Designing a minibinder against inositol monophosphatase

The target is an inositol monophosphatase from Bacteroidota.

Target sequence: MRTDIDYQRIIEKVRDVGTLFLPDFRKKAIPQTPDSFMADLESIEKRSLNALQDRINPIASGIAWIDDNEFDGESQRTPAPITQYWLCDTMDGAVQYIQHLAGWTINLVLIQQGRPHFAVVYDPLQDELFWALEGQGAYLGQTKLELNRKTDPLHMLAVWEYGHQLKTDAHWQTKSEKAFSALLGAFGVVRNYGPHGLQLAYVGAGRIDLFLQVDLDTHNWLAGLLIAQEAGALIFSSDGKPWTWGTPSLLVGTPPAVNTFLTSTNPQL

Starting binder, 74 residues: MKKKRTKEEIKKEIEEANKEFNKKADELYEELLEKYGEEKRYSKEFNEEYREKMLKLLEENVEKIKELNKEAQQ

The two are predicted to dock like this:
């Protein structure tokens, strides 16, 4: 396991990669068929992964890379049996990029001994780079992140999010719909901004009070989850138990927001 | 026989319970900052104790609110 990683240089490389996508943003026509959409998606993923590896491998050689395109339960349920590896979401919110919308990021997390150790979420359009190192807090650029201190649910912003299982399993679809209804009843504002990692980083930055997702989506969470955690957010499953890798729900927020959700009239998720 | 509390009275108690929770959550955070020092705020030790004690506070308040909601439904 390498212990001599220059994380500021890693941060610079992630920013460089995200910036590569700016000149072509909104220059290509929005795809009109499923095949052309999938081709664009695959092109973005390959371009981003290659750019990350080309820039990071020379300054942090010998670290394995794990592809995050597997939505199957095994890789989502347990860490890889590797002491140290990069896990990247080559572009979180690639559908936004393809559709000419804001809200697409480059996400990178270093897993050490089965736990997130270092994370970056970079939004090129806003030029906002969120990052965290385990035990050292979370940052936007050089500014240390702090949670907001709101206590009135009418002034809180909650995010309802979903992933792949909702699309393929009626059980998870029903649970996710109930989660949305619970948020509407408890919070003044409910949104889905997309993408997953950025919304979690926004909890850490105090811009969002609560993130709730009720299906399994571990790889989309991990980078933003470390950032939120290092900023001081509570990291639970939707039932209010401590979250662990493989849990098929995620509840992240400030203590008042988490309490608001868990004490609502219908907290059964 | 003691008179049954109104739904408005129970709603007020729920608001007070949540205010007390928010106060205790802030006090817990400040207590741990004093115990560990600001340079250890993100340490594993701080985070483990914070999560453990915060979970207990949440469980206690959630149970209290459940009982109040049951009373309001009578």

The target's site includes strand and loop residues L234, F236 and P242, a helical stretch from P255 to S264, and loops carrying E134, E146 and R149. The binder meets it with two helices and their connecting loop. All structures and outcomes here are computed predictions, untested by experiment.

Each round mutates the parent, the best design so far. Mutations always refer to the binder.

Round 1. Is predicted binding tighter, looser or the same with S43A/R51K/L58A? Result: Much looser. The model finds no reliable pose. In the parent, S43 and R51 only graze the target, while L58 on helix 2 rests against target F236, V258 and N259. Shrinking this hydrophobic anchor is the likeliest cause, though it is not tested alone.

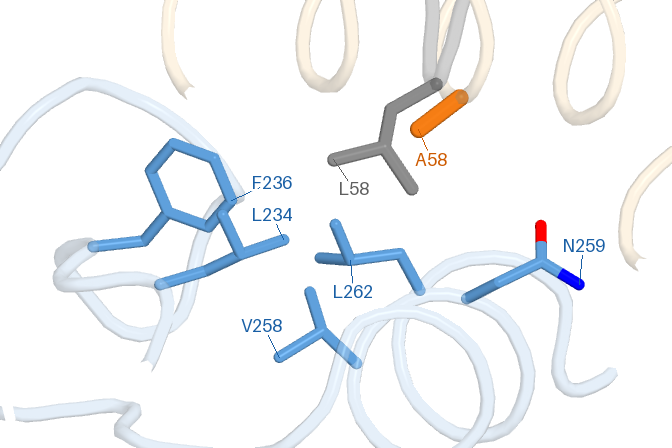
L58A near target L234, F236, V258, N259 and L262, with the old side chain gray, the new one orange and target residues blue. Dashes in these pictures mark polar contacts in a single prediction; the text goes by what most predictions agree on, which may be fewer bonds.

Round 2. Is the F21Y variant expected to bind worse? Result: No, about equally. On helix 1, tyrosine keeps phenylalanine's packing against target P255 and N259 and adds a hydrogen bond to the P255 backbone. Binder L58 loses touch with target V258, perhaps offsetting that gain. The parent stays.

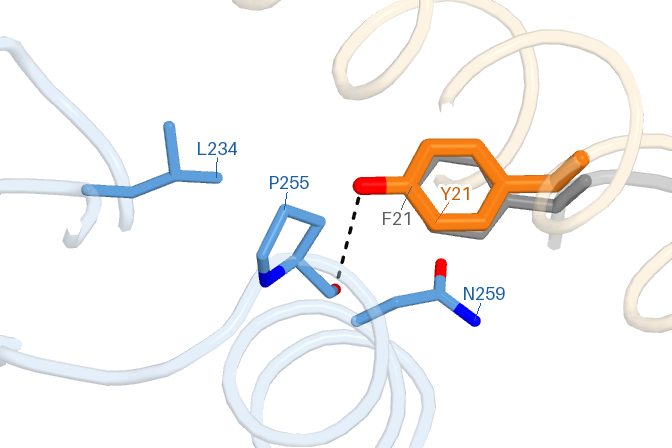
F21Y beside target L234, P255 and N259.

Round 3. Does M54V/L58I/N61H improve the binder in the model? Result: It appears not; predicted binding worsens greatly. No dependable pose emerges. The parent's M54 lies against target L234 and P255, and its N61 hydrogen-bonds to target N259. Valine and isoleucine branch close to the backbone and may fit this patch poorly, but histidine could also be responsible.

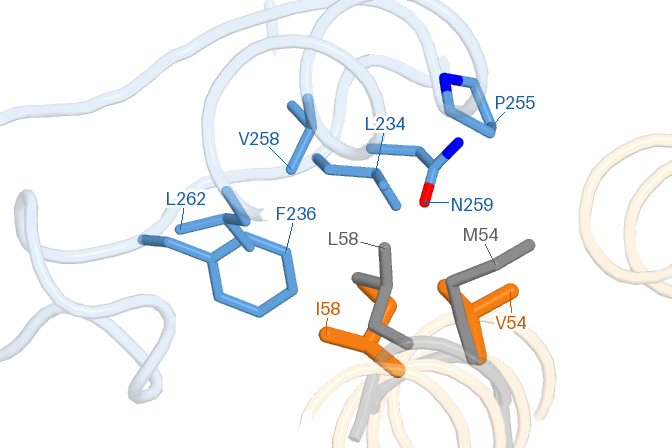
M54V and L58I facing target L234, F236, P255, V258, N259 and L262.

Round 4. Does K44M/N61L improve or worsen predicted binding? Result: Worsens it greatly. The complex can no longer be modelled with confidence. Methionine removes a positive charge near target R115, which ought to help, so suspicion falls on leucine, which cannot make N61's hydrogen bond to target N259.

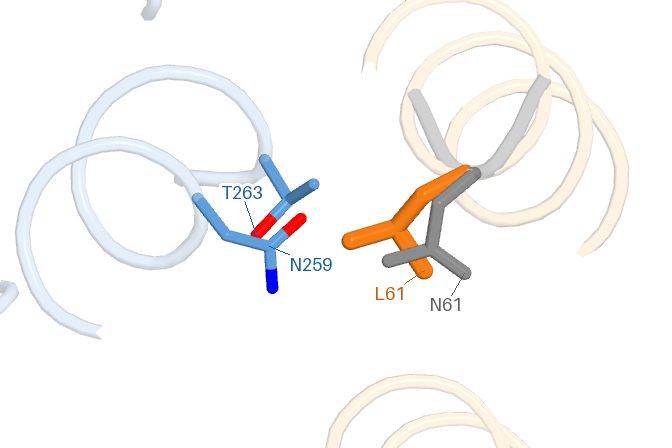
N61L near target N259 and T263, with the variant laid onto the parent's pose.

Round 5. Can you tell whether K44I/Y50R raises predicted affinity? Result: Yes, it improves. At the start of helix 2, I44 sheds the charge near target R115 and packs against target E134. R50 trades tyrosine's contact with target L234 for a hydrogen bond to the G232 backbone. Charge relief and the new bond may both contribute. This variant becomes the parent.

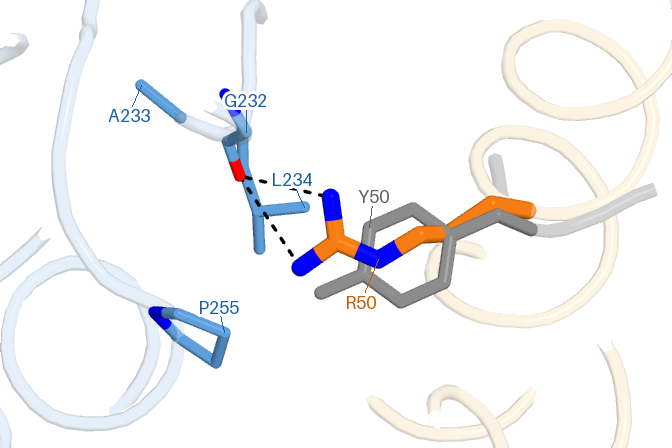
Y50R beside target G232, A233, L234 and P255.

Round 6. What is the modelled verdict on Y42H/S43Q/V62F: tighter, looser or the same? Result: Much looser. The binder's loop residue Y42 lies against target G137, K144, E230 and A231. Histidine loses A231, picks up G135 and Q136, and hydrogen-bonds to the E230 backbone. Q43 remains peripheral, while F62 leaves target L262 for P267. The contacts shift without revealing a single culprit.

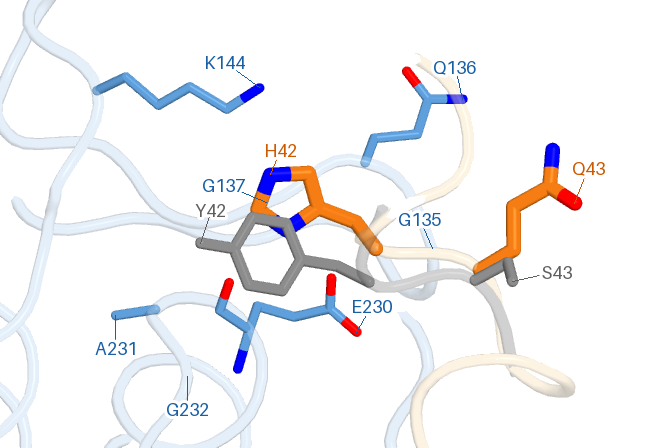
Y42H and S43Q near target G135, Q136, G137, K144 and E230 to G232.

Round 7. Is F21W/K66E predicted to bind worse? Result: Yes, worse. W21 still meets target P255 and N259, and position 66 has no lasting contact before or after. Elsewhere, binder Y42 exchanges target E230 for Q136, and binder L58 loses V258. The bulkier ring may disturb how the binder sits.

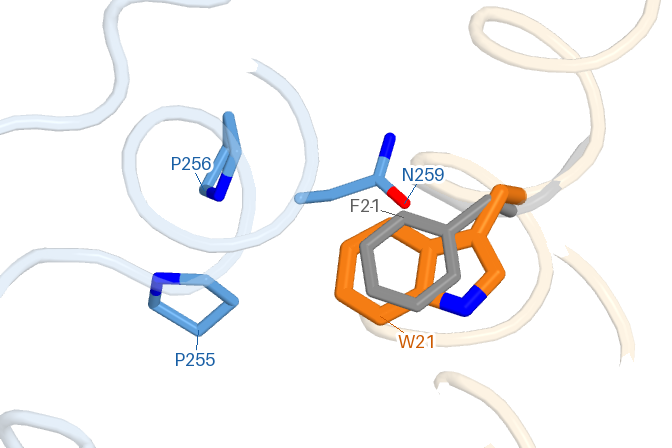
F21W against target P255, P256 and N259.

Round 8. Is the binder improved by L58Y? Result: It appears not; predicted binding worsens. Tyrosine retains contact with target F236, V258 and N259, reaches L262 and hydrogen-bonds to the P255 backbone. Added contacts need not mean a better fit: a large ring with a polar tip probably suits this mostly hydrophobic spot less well than leucine.

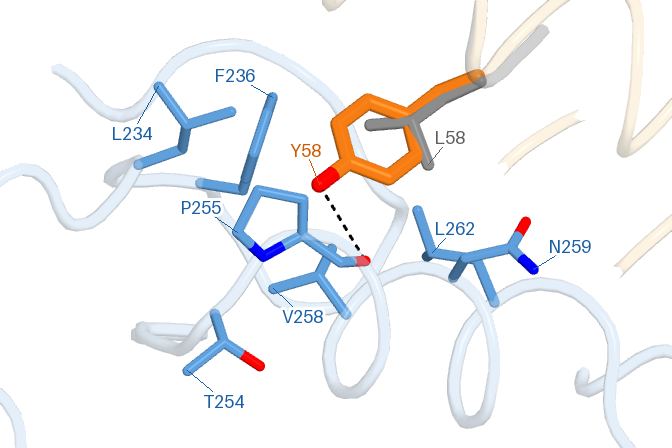
L58Y among target L234, F236, P255, V258, N259 and L262.

Round 9. Does Y29D help or hurt computed binding? Result: Helps it. Neither residue at this helix 1 position holds a contact with the target. Binder R41 is no longer close to the like-charged target K144, but that also happens in round 7, so the contacts leave the gain largely unexplained. Y29D is carried forward.

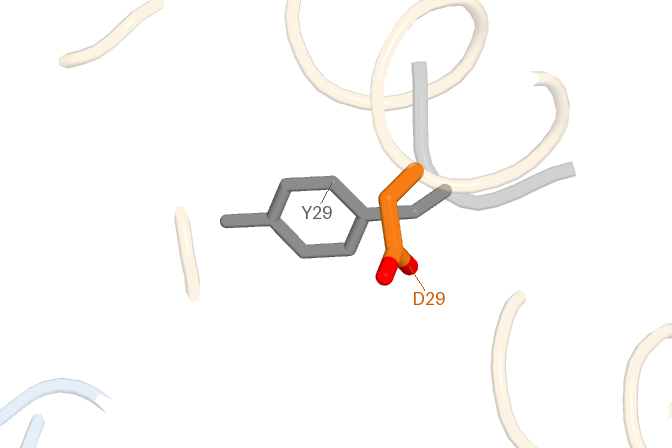
Y29D, with no target residue close enough to draw.

Round 10. Would you expect F21W alone to raise modelled affinity? Result: No, it drops. Tryptophan again lies on target P255 and N259, but binder N22 loses target T151, binder M54 loses P255, and the salt bridge from binder R41 to target E146 breaks. With the mutation isolated, excess bulk is a more persuasive explanation.

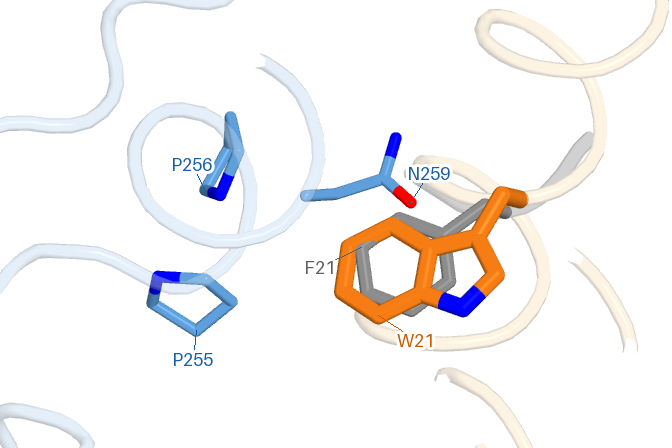
F21W beside target P255, P256 and N259.

Round 11. Does R41F/I65S/Q73P make predicted binding tighter, looser or the same? Result: Looser. Phenylalanine gives up the salt bridge to target E146 and finds no replacement partner. S65 stays against target T263 and adds a hydrogen bond to its backbone, while position 73 remains outside the interface. The lost charge pair plausibly outweighs the new bond.

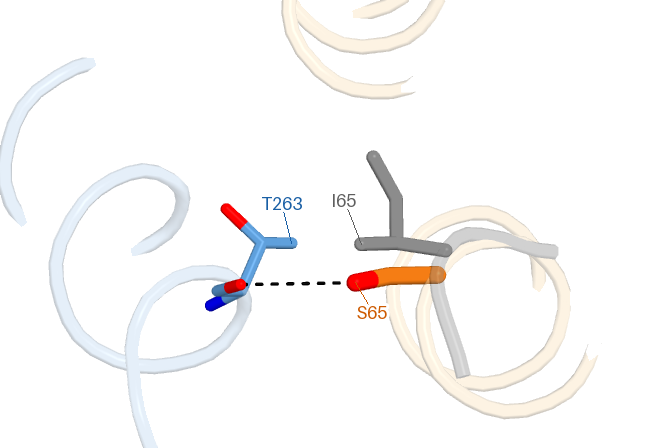
I65S beside target T263.

Round 12. Will N22I/I65L bind worse in the model? Result: Yes, much worse. I22 keeps asparagine's contacts with target T151 and P256, and L65 still touches T263. The distant bridge from binder R41 to target E146 disappears, hinting at a shifted fit, but the local contacts do not explain so large a decline.

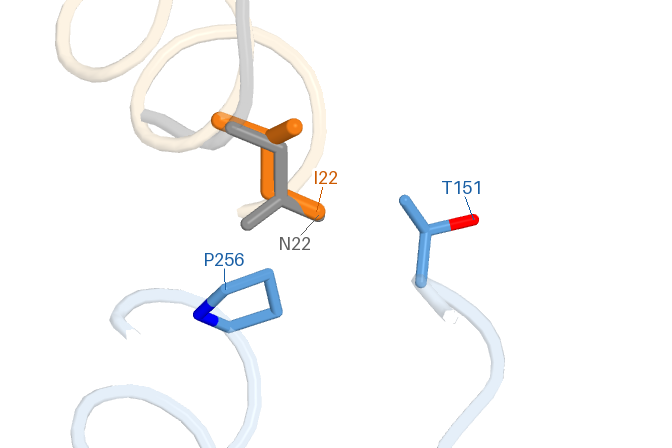
N22I near target T151 and P256.

Round 13. Does D26E/E45P/N69K improve the binder? Result: It appears so; predicted binding strengthens. The longer E26 preserves the salt bridge to target R149, and P45 makes no lasting contact. Late in helix 2, where N69 only brushes target T263, lysine reaches its backbone with a hydrogen bond. That is the most visible gain, although no mutation is isolated. All three enter the parent.

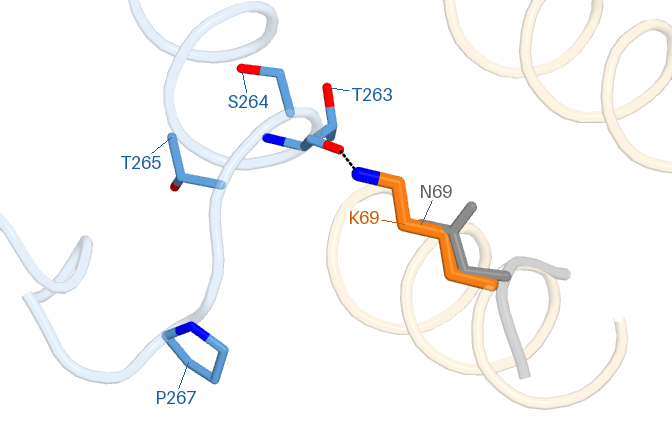
N69K near target T263, S264, T265 and P267.

Round 14. Does N47L/R50Y/I65V improve or worsen modelled binding? Result: Worsens it. Restoring tyrosine at 50 removes the hydrogen bond to target G232 and leaves only glancing contacts. L47 is marginal, V65 still meets target T263, and binder R41 loses its bridge to E146. This fits a useful role for R50 without proving it.

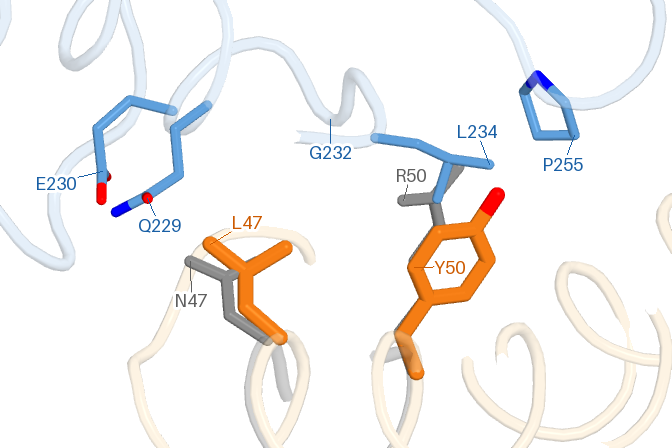
R50Y and N47L near target Q229, E230, G232, L234 and P255.

Round 15. Can you tell whether R50Y/M54F/K69D raises predicted affinity? Result: No, it falls steeply. No trustworthy pose remains. The mutations remove the side chains that bond to the backbone at target G232 and T263, and put a rigid ring where flexible methionine fits against L234 and P255. Any of these could contribute.

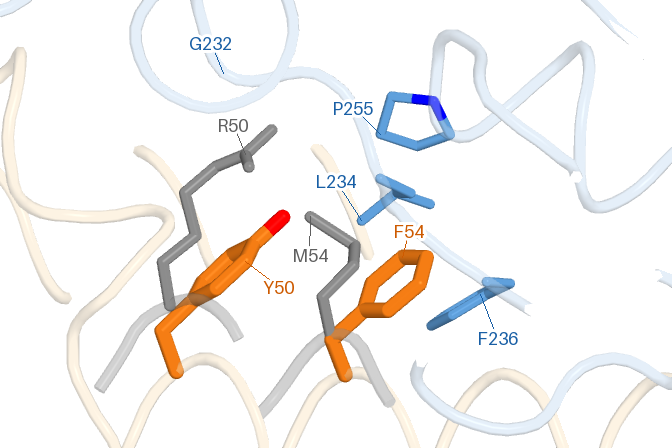
M54F and R50Y facing target G232, L234, F236 and P255.

Round 16. Is predicted binding tighter, looser or the same with F21Y/N22Y/V62Y? Result: Much looser. Y21 keeps its packing, Y22 adds contact with target N259, and Y62 lies more fully against target L262 and T263. F21Y is neutral in round 2, so crowding at 22 or 62 seems more likely, though the contacts alone do not show it.

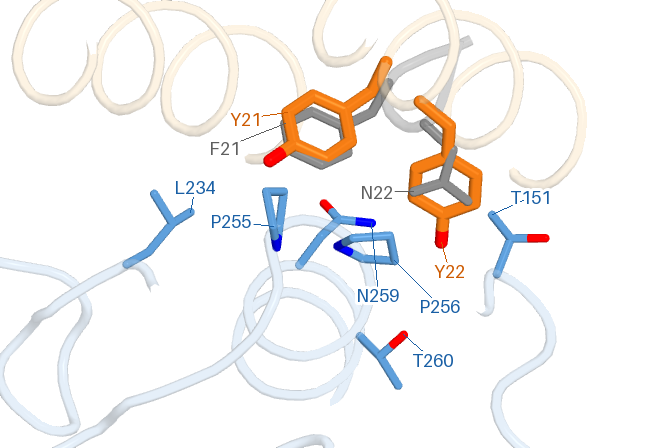
N22Y and F21Y near target T151, L234, P255, P256, N259 and T260.

The best design comes from round 13 and carries D26E/Y29D/K44I/E45P/Y50R/N69K. It is predicted to bind far better than the start, with a confidently modelled interface.

Final sequence: MKKKRTKEEIKKEIEEANKEFNKKAEELDEELLEKYGEEKRYSIPFNEERREKMLKLLEENVEKIKELKKEAQQ

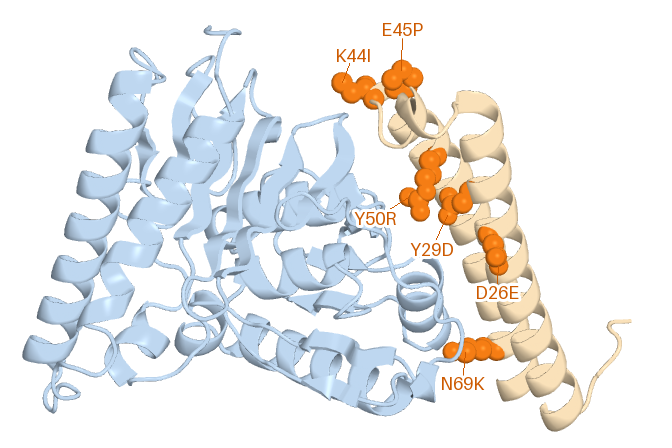
The final complex, with the target pale blue, the binder pale orange and side chains that differ from the start as orange spheres.

The predictions favor a hydrophobic center of moderate bulk: binder F21, M54, L55 and L58 covering target L234, F236, P242, P255 and L262. Tyrosine is tolerated at 21, but tryptophan there and tyrosine at 58 each lower predicted binding on their own.

Around that center, the favored design offers polar partners: binder N18 and N61 for target N259, an acid at 26 for R149, R41 for E146, and long basic side chains at 50 and 69 for the backbone of G232 and T263. It also keeps Y42 against target G137, K144 and A231, I65 against T263, uncharged isoleucine at 44, and aspartate at 29, whose benefit is unexplained.

On the weaker evidence of combined mutations, the predictions discourage shrinking L58, replacing M54, N61 or R41, and putting bulkier side chains at 22 or 62. Extra contacts alone are a poor guide to what the model favors here.